The target is a Sigma-54 factor interaction domain-containing protein.

Target sequence: MMRQDAEIMGMLASMIAPAVELYLIENVDKVRLENENRRLKSALRRRFKPANIIGNSKPMQEVYTLVGKVAATKATVLILGESGVGKELVANAIHYNSPSAEGPFIKANCAALPESLAESELFGHEKGSFTGALALHKGYFEQADGGTLFLDEVGELSLTMQAKLLRVLQEKKFERVGGARPVQIDVRIIAATNRDLGEMVQAGTFREDLYYRLNVFPLTIPALRDRGSDVITLADHFVTTFSAQNGKSVKRISTPALNMLMSYHWPGNVRELENVMERAVILSDDEVIHAYDLPPSLQTPQETGTALNGPLEGRVRALEYEMIVEALKNTNGNVGEAARDLGVSRRVLGMRMERHGLTYKTFRTARLHSVKQ

Starting minibinder sequence: QDYLSDEELDEMARLIRERFGDDSPESKRLLKNFKAVYEEGEQNGWTREFLLAFMAYHWELAEERARSR

Predicted structure:
Amino acid sequence: MMRQDAEIMGMLASMIAPAVELYLIENVDKVRLENENRRLKSALRRRFKPANIIGNSKPMQEVYTLVGKVAATKATVLILGESGVGKELVANAIHYNSPSAEGPFIKANCAALPESLAESELFGHEKGSFTGALALHKGYFEQADGGTLFLDEVGELSLTMQAKLLRVLQEKKFERVGGARPVQIDVRIIAATNRDLGEMVQAGTFREDLYYRLNVFPLTIPALRDRGSDVITLADHFVTTFSAQNGKSVKRISTPALNMLMSYHWPGNVRELENVMERAVILSDDEVIHAYDLPPSLQTPQETGTALNGPLEGRVRALEYEMIVEALKNTNGNVGEAARDLGVSRRVLGMRMERHGLTYKTFRTARLHSVKQ
Amino acid sequence: QDYLSDEELDEMARLIRERFGDDSPESKRLLKNFKAVYEEGEQNGWTREFLLAFMAYHWELAEERARSR
């Protein structure tokens, strides 16, 4: 088993190794030439941001590496990932680091297109092609000619539209609604979805031929929960941004609030985090985001299945947690001193710590010996 | 030959079937991915090296799926 696997990989390596070496040499030279070409454009690209992809976790570094490799090509890219992970930002990065960076960058959200309008929006229509067609309308494909078309939520297209999309991808031309004259285009496709297209093919809701035509370079963006401490980096970014936008002076996030942010699974990913942090900044009364500024749902993953706790009870619990953690930090885990600072008995504080899952050991630091002359 | 000889294509197909199973869904999927990459490369005028790099990428993704299950 191991021996045969090593031999198979050796055969693949011998077939691929000269190609990989030459690919690396060509990519270095191609990147150098592209950097010279892009020196004049760098200021424009900063606004539309590769730089808006925030985070330095290992999974995200792999995403950045793949973006760098594919952007220099005209390959079709299929961006995969949960809702709210930032697929549009990755599409921006691919376009603005590509040979087509000077060309149009047209973005279409396939879920936002009513089926009755989708054909006209994508492919355009001739004057008089239907009631209300008052003039020639250029569709997204024609608008994107010489550049890039980003098809967001591509899994939401009807089977009819999928067939038309496939034909355009294969033939590099299409006809407007009501027209017979082909329109020739040269458009790079970047598609994105949060759906499992493979399962949709098996269910008959997505065309197999289109799937493989889109799946030339699949690129998966990890969920926020799999990005390690990127949630903290992103939260800090949002606090800074929303403080400036709302005229607030919020500067940091308390340790208890950071613990809540790190413990949550973020089903809505970066978009959910953004909404949570915006609300927390608006609600904040001082320079710090506290645990009680965050929604109760973050406070109680083990209790989240109940609506009976309510906002008041959740906020009171979060406030208690914040105060206990601060007192323990200030006393280096000395429960007796912390209890005194909080105005409760050591027994009461111990019981409250247990309810919150807190232990004094987390707050202990190395004790320096005090020397008096 | 321009991209891959018939012998190279046959060898790739043999290696895929050996690694992932002769009639398995995984082998069929990877062969279809290779076909789609080949057609994309022809339409875009890719070098042989770019073509092989994209195929190797799909192989790596197939290996990751096999390890996760």
């Amino acid at each position: 088993m191991m021996r045969q696997d090593a031999e198979i990989m050796g055969m693949l390596a011998s077939m691929i190794a000269p190609a990989v070496e030459l690919y690396l040499i060509e990519n270095v030279d191609k990147v150098r030439l592209e950097n010279e070409n892009r020196r004049l454009k760098s200021a424009l690209r900063r606004r539309f941001k590769p730089a808006n992809i925030i985070g330095n976790s290992k999974p995200m570094q792999e995403v950045y590496t793949l973006v760098g490799k594919v952007a220099a090509t005209k390959a079709t890219v299929l961006i995969l990932g949960e809702s709210g992970v930032g697929k549009e930002l990755v599409a921006n990065a691919i376009h603005y680091n590509s040979p087509s960076a000077e060309g149009p960058f047209i973005k279409a959200n396939c879920a936002a297109l009513p089926e009755s309008l989708a054909e006209s929006e994508l492919f355009g229509h001739e004057k008089g092609s239907f009631t209300g067609a008052l003039a020639l309308h250029k569709g997204y494909f024609e608008q994107a000619d010489g550049g890039t078309l980003f098809l967001d939520e591509v899994g939401e297209l009807s089977l009819t539209m999928q067939a038309k999309l496939l034909r355009v991808l294969q033939e590099k031309k299409f006809e407007r609604v009501g027209g017979a004259r082909p329109v020739q285009i040269d458009v790079r496709i970047i598609a994105a979805t949060n759906r499992d297209l493979g399962e949709m093919v098996q269910a008959g809701t997505f065309r197999e031929d289109l799937y493989y035509r889109l799946n030339v370079f699949p690129l998966t963006i990890p969920a926020l929960r799999d990005r390690g401490s990127d949630v903290i980096t992103l939260a800090d970014h949002f606090v800074t941004t929303f403080s400036a936008q709302n005229g607030k002076s919020v500067k940091r996030i308390s340790t208890p609030a950071l613990n809540m942010l790190m413990s949550y699974h973020w089903p809505g990913n970066v978009r959910e985090l953004e909404n949570v942090m915006e609300r927390a900044v608006i609600l904040s009364d001082d320079e710090v985001i506290h645990a009680y500024d965050l929604p109760p749902s973050l406070q109680t993953p083990q209790e989240t299945g109940t609506a009976l706790n309510g906002p008041l009870e959740g906020r009171v619990r979060a406030l208690e947690y914040e105060m206990i953690v601060e007192a323990l930090k200030n006393t280096n885990g000395n429960v007796g001193e912390a209890a005194r600072d909080l105005g409760v008995s050591r027994r009461v504080l111990g019981m409250r710590m247990e309810r919150h899952g807190l232990t004094y050991k987390t707050f202990r630091t190395a004790r320096l010996h005090s020397v008096k002359q | 030959q321009d991209y891959l000889s018939d012998e190279e294509l046959d060898e790739m197909a043999r290696l895929i079937r050996e690694r992932f199973g002769d009639d398995s869904p995984e082998s069929k999927r990877l062969l279809k991915n290779f076909k789609a990459v080949y057609e994309e490369g022809e339409q875009n005028g890719w070098t042989r090296e770019f073509l092989l790099a994209f195929m190797a990428y799909h192989w790596e993704l197939a290996e990751e799926r096999a390890r996760s299950r």

All structures and effects described here are computed, with outcomes judged from interface scores rather than measured in experiments.

## Round 1: V37I + N44E

The predicted effect of V37I + N44E is strongly negative. In the parent, the best design so far, both positions lie on helix 2 at the fringe of contact: Val37 grazes target Val216, and Asn44 grazes target Lys74. The variant has no reliable docked arrangement, and such light contacts do not explain so large a loss. The starting design remains the parent.

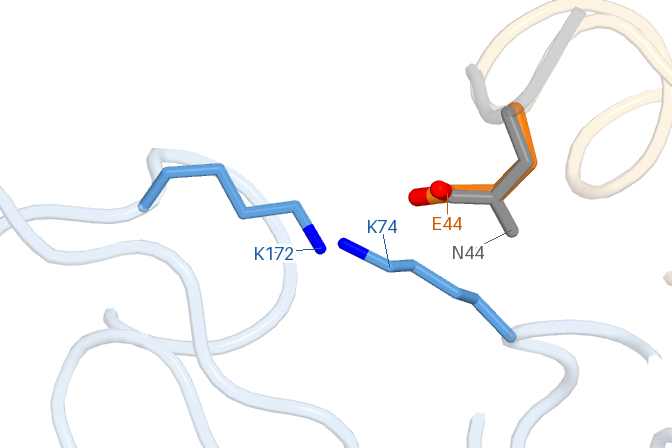
N44E is shown near target Lys74 and Lys172, with the old side chain gray, the new one orange and target residues blue. Each close-up shows one of several predicted models, with close polar atoms joined by dashes; the text follows the consensus of the predictions, so the two can differ.

## Round 2: N33A + H58Q

With N33A + H58Q, the modelled interaction gets much weaker. The parent's Asn33, on helix 2, rests against target Tyr212 and hydrogen-bonds to target Asn215. Its His58, on helix 3, hydrogen-bonds to the target backbone at Asn215 and Val216 and lies against Asn215 and Pro218.

Alanine has no side chain able to hydrogen-bond, and glutamine replaces a rigid ring with a flexible arm. The variant cannot be placed with confidence, perhaps because both edits disturb the same polar patch. Neither is kept.

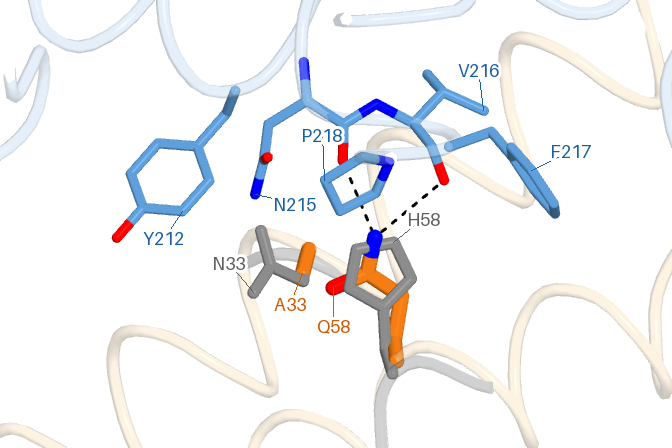
N33A + H58Q is shown with target Tyr212, Asn215, Val216 and Pro218.

## Round 3: K28E + F54I

K28E + F54I is superior by the score and becomes the parent. Binder position 28, on helix 2, makes no lasting target contact as either lysine or glutamate. On helix 3, Phe54 lay against target Ala75, Val216 and Phe217, whereas Ile54 keeps only Phe217.

The binder shifts, and its Lys32, Gln43 and Phe50 gain packing against target Glu208, Lys172 and Thr73, respectively. A smaller hydrophobic side chain may let the helices settle more favorably, although the charge reversal at position 28 could also contribute.

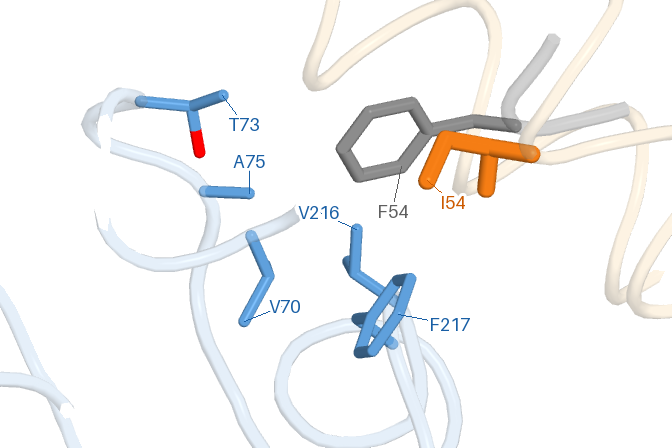
F54I is shown among target Thr73, Ala75, Val216 and Phe217.

## Round 4: E40Q + N44E

E40Q + N44E has a positive predicted effect, and both helix 2 edits are carried forward. Binder Gln40 preserves the hydrogen bonds that Glu40 made to target Thr76, including its backbone, and still sits against target Val216. Being neutral, it gives up the salt bridge to target Arg213. Meanwhile, as the binder moves, its Glu44 forms a salt bridge with target Lys172.

An amide may suit a site beside a hydrophobic residue, where charge can be costly, and the new ion pair may help too. Since N44E also appeared in round 1, that loss probably reflects V37I or the different parent.

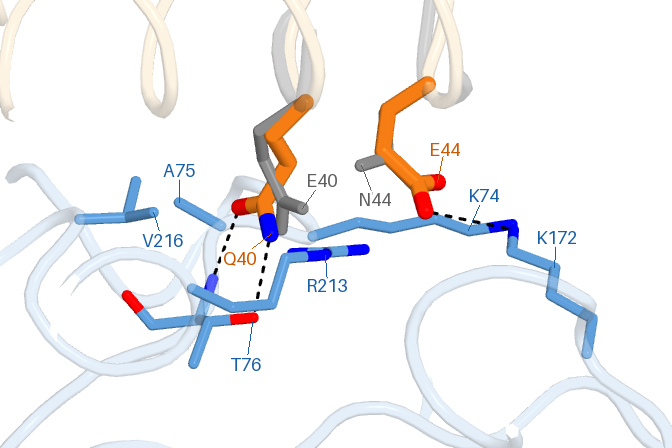
E40Q + N44E is shown near target Thr76, Lys172, Arg213 and Val216, with the old binder laid onto the new pose.

## Round 5: A36L + E44K

By the score, A36L + E44K is far inferior, so the parent stands. Both edits fall on helix 2, where Ala36 fits against target Tyr212 and Glu44 pairs with target Lys172. Leucine may crowd the tyrosine, and lysine brings positive charge toward another lysine. Either could matter, but the variant yields no dependable complex in which to check.

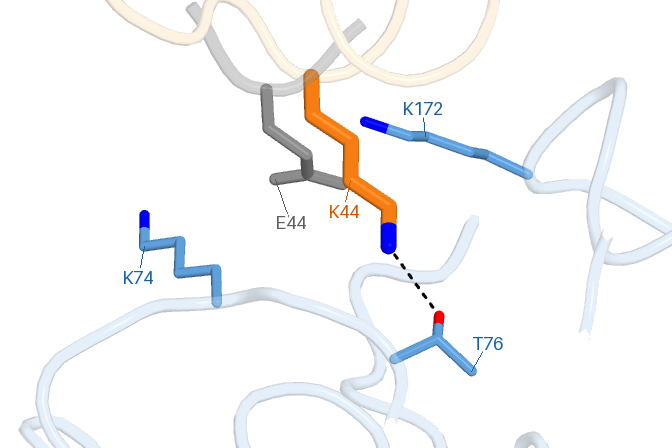
E44K is shown beside target Lys74, Thr76 and Lys172.

## Round 6: Q43Y + E49D

Q43Y + E49D makes the modelled interaction much weaker, and both edits are dropped. On helix 2, Gln43 hydrogen-bonds to target Arg213 and to the backbone of target Gln170. Tyr43 keeps the backbone bond and the packing on target Lys172, and adds packing on Gln170, but loses Arg213. On helix 3, the shorter Asp49 loses the contact that Glu49 made with target Leu22.

The binder also shifts. The added aromatic surface does not seem to compensate for the lost hydrogen bond and reach.

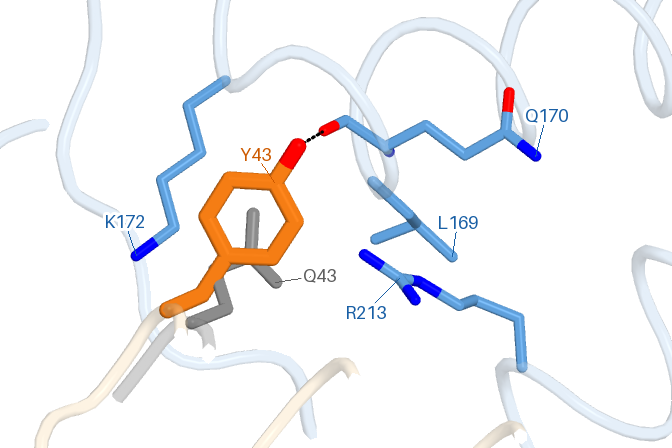
Q43Y is shown with target Leu169, Gln170, Lys172 and Arg213.

## Round 7: E44D + W59V

The predicted effect of E44D + W59V is about neutral, and the parent is retained. Binder Asp44 only brushes target Lys74 and Lys172, without a salt bridge. On helix 3, Trp59 lay against target Leu12, while the much smaller Val59 just skims target Met9. Binder Val37 gains packing on target Val216.

Neither the salt bridge nor the tryptophan appears essential here, which tempers any credit given to that ion pair in round 4.

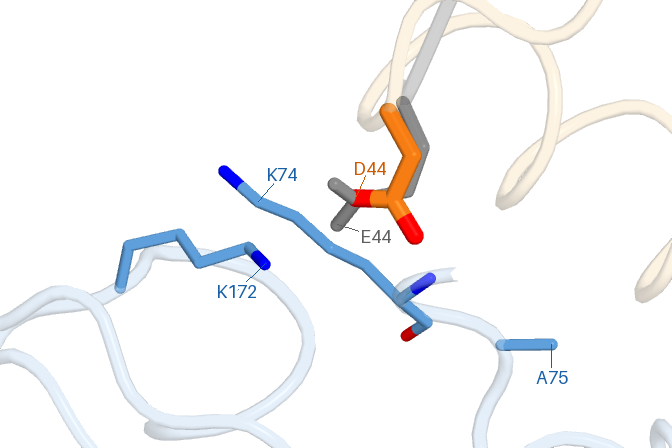
E44D is shown near target Lys74, Ala75 and Lys172.

## Round 8: V37A + E44D

V37A + E44D leaves the score essentially level, so neither edit is adopted. Binder Ala37 loses the valine's slight touch on target Val216, but the binder repositions and its loop residue Trp46 packs there. This time binder Asp44 does form the salt bridge with target Lys172. Position 44 thus seems to accept either acid, and position 37 tolerates a smaller side chain.

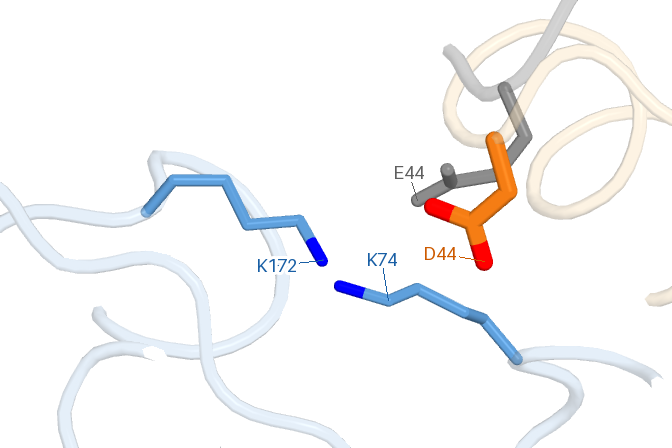
E44D is shown with target Lys74 and Lys172.

## Round 9: E49L + A56M + L61I

Three helix 3 edits, E49L + A56M + L61I, give a design far inferior by the score, and the parent is unchanged. Leu49 contacts target Val20 in place of Leu22. Where Ala56 was only lightly in touch with target Ile16 and Val20, Met56 packs against target Met9, Leu12 and Ile16. Ile61, like the leucine before it, merely grazes target Pro218.

Binder Arg19 also gains contact with target Ile8, as do binder Val37 and Trp46 with target Val216. These contacts do not explain the loss, but they show that more hydrophobic packing need not improve a design.

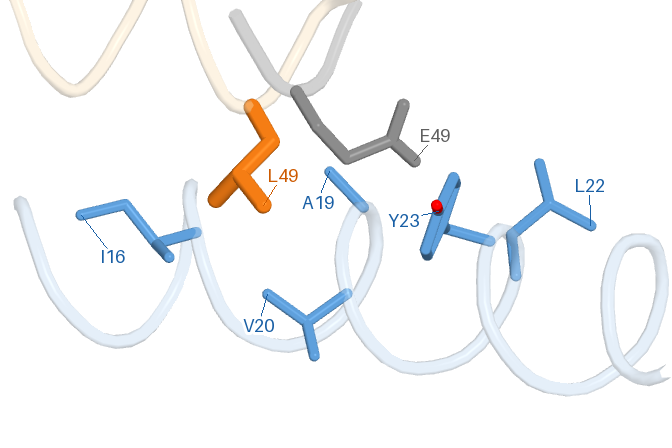
E49L is shown beside target Ala19, Val20, Leu22 and Tyr23.

## Round 10: R14F + A53Y + L61H

The modelled interaction gets weaker with R14F + A53Y + L61H, and the edits are discarded. Position 14, on helix 1, has no persistent target contact before or after. On helix 3, Ala53 sat against target Tyr23, whereas Tyr53 lies against target Lys69, and His61 loses the leucine's faint contact with target Pro218.

New packing by binder Arg19 and Trp59 on target Ile8, and by binder Trp46 on target Val216, does not offset the decline. One possible reading is that the space beside target Tyr23 suits a methyl group better than a ring.

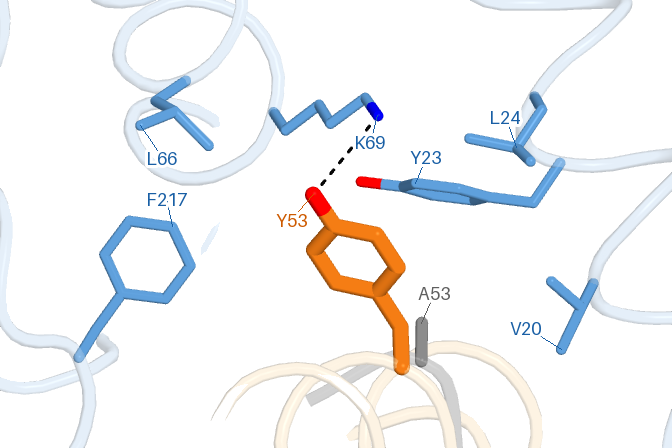
A53Y is shown among target Tyr23, Leu66, Lys69 and Phe217.

## Round 11: N33A + L61V

For N33A + L61V, the predicted effect is sharply negative, and the parent stays. No convincing complex emerges. Binder Ala33 cannot supply the hydrogen bond to target Asn215, while binder Val61 shortens a side chain that only just reached target Pro218.

The shared N33A edit in this round and round 2 suggests that the asparagine matters. However, every replacement of binder Leu61 has also come with a loss, so the cause is not isolated.

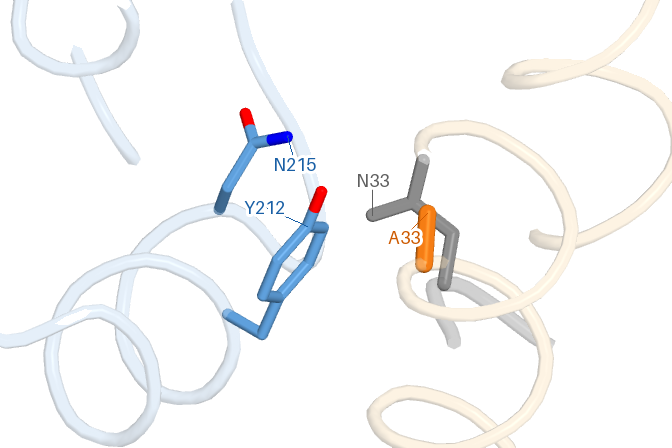
N33A is shown next to target Tyr212 and Asn215.

## Round 12: E49F + H58L

E49F + H58L is far inferior to the parent by the score and is set aside. The variant has no trustworthy placement on the target. Binder Phe49 puts a bulky ring where glutamate lay against target Leu22. Binder Leu58 cannot reproduce the histidine's hydrogen bonds to the target backbone at Asn215 and Val216.

Polar glutamine and nonpolar leucine have both accompanied large losses at position 58, suggesting that the histidine's particular geometry counts. Glu49 may matter as well, since aspartate, leucine and phenylalanine there all belong to much poorer variants.

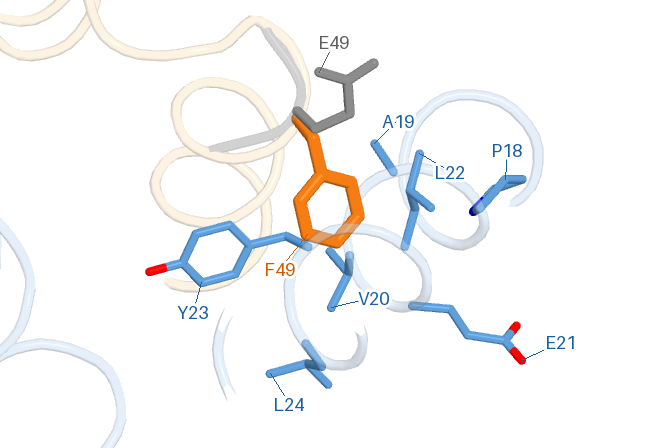
E49F is shown near target Ala19, Leu22 and Tyr23, with the variant laid onto the parent's pose.

## Round 13: E18L + Q40Y + E44W

E18L + Q40Y + E44W greatly weakens the modelled interaction, and none of the edits is kept. The parent's Glu18, on helix 1, lies against target Ile8. Its Gln40 hydrogen-bonds to target Thr76, and its Glu44 pairs with target Lys172. Large aromatic groups on neighboring turns of helix 2 plausibly crowd this polar region, although no reliable docked structure is available to show it.

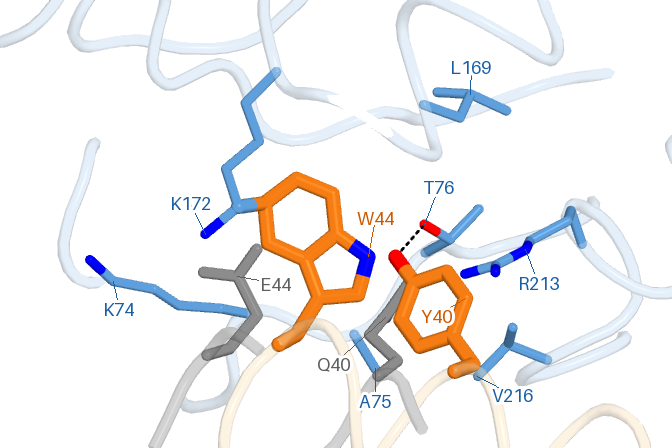
Q40Y + E44W is shown with target Thr76, Lys172, Arg213 and Val216.

## Round 14: L15A + E26A + E64R

The modelled interaction gets stronger with L15A + E26A + E64R, and this design becomes the parent. On helix 1, Ala15 gives up the leucine's packing on target Ile8 and Leu12, keeping only a light touch on Ile8. Position 26, on helix 2, has no sustained target contact in either form. On helix 3, Arg64 forms a salt bridge with target Glu62, where Glu64 had no regular partner.

Binder Val37 and Leu61 now pack against target Val216 and Pro218, respectively. Complementary charge at position 64 is an attractive explanation, though trimming position 15 may also help the binder settle.

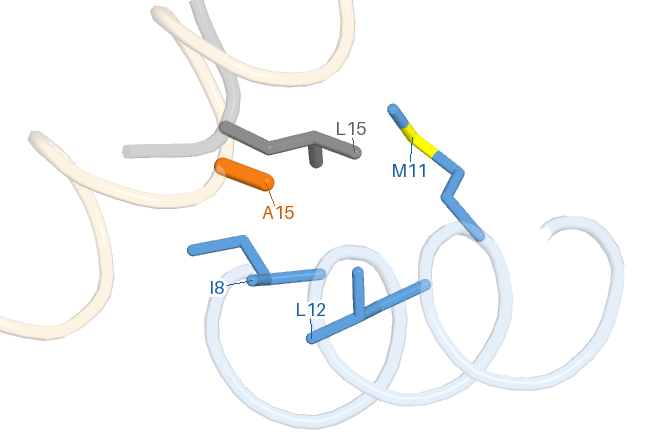
L15A is shown beside target Ile8, Met11 and Leu12.

## Round 15: E8R + E11Q

E8R + E11Q has a negative predicted effect, so the parent is kept. On helix 1, Glu8 and Glu11 lie against target Met15 and Met11, respectively, and neither replacement holds its contact. The binder shifts, and although this separates its Glu44 from the like-charged target Asp186, the relief is not enough. The glutamates may help position helix 1, through their packing or through charge interactions within the binder.

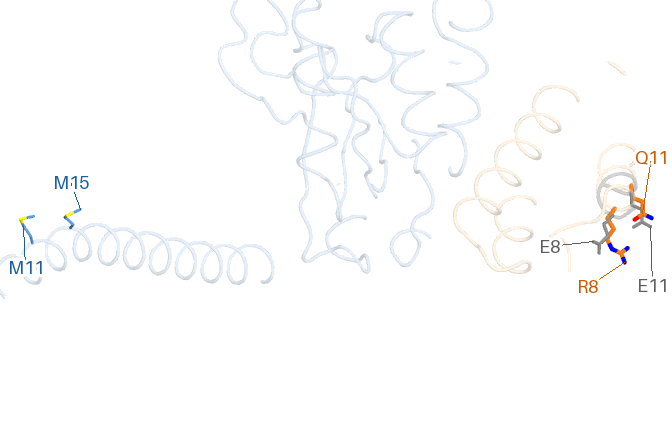
E8R + E11Q is shown with target Met11 and Met15.

## What the predictions favor

The best design is the one from round 14, carrying L15A + E26A + K28E + E40Q + F54I + N44E + E64R. It is far superior to the start by the score, and its interface is predicted with confidence.

Final sequence: QDYLSDEELDEMARAIRERFGDDSPASERLLKNFKAVYEQGEQEGWTREFLLAIMAYHWELAERRARSR

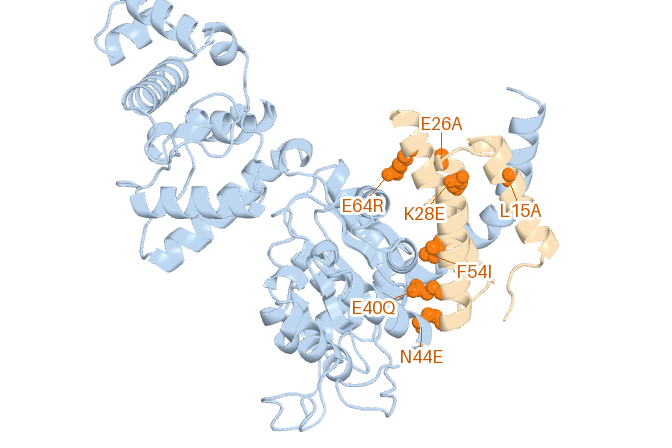
The whole final complex is shown with the target pale blue, the binder pale orange and side chains that differ from the start as orange spheres.

Because edits always came in groups, preferences at single positions are inferences. The predictions favor a polar anchor on the target stretch from Tyr212 to Pro218. Binder Asn33 and His58 supply its hydrogen bonds, together with binder Tyr57, which also packs against target Leu66, Phe217 and Pro218. Around this anchor, the favored binder side chains are small or medium and nonpolar: Ala36 against target Tyr212, Val37 against Val216, Ile54 against Phe217 and Leu61 against Pro218. Nearby, binder Ala53 and Phe50 meet target Tyr23, and binder Trp46 and Phe50 cover target Ala75.

Along helix 2, the predictions favor glutamines at binder positions 40 and 43 for hydrogen bonds to target Thr76, Arg213 and the backbone around Gln170. At the edges they favor complementary charges: binder Lys32 with target Glu208, an acid at binder position 44 near target Lys172, and binder Arg64 with target Glu62. The glutamates at binder positions 8, 11 and 49 appear worth keeping, while Leu15, Val37 and Trp59 can be made smaller.

The changes to avoid are replacing binder Asn33 or His58, placing positive charge at position 44, and adding bulk at positions 36, 37, 40, 43, 44, 53 or 56. In these models, a close fit with well-placed polar groups fares better than extra hydrophobic surface.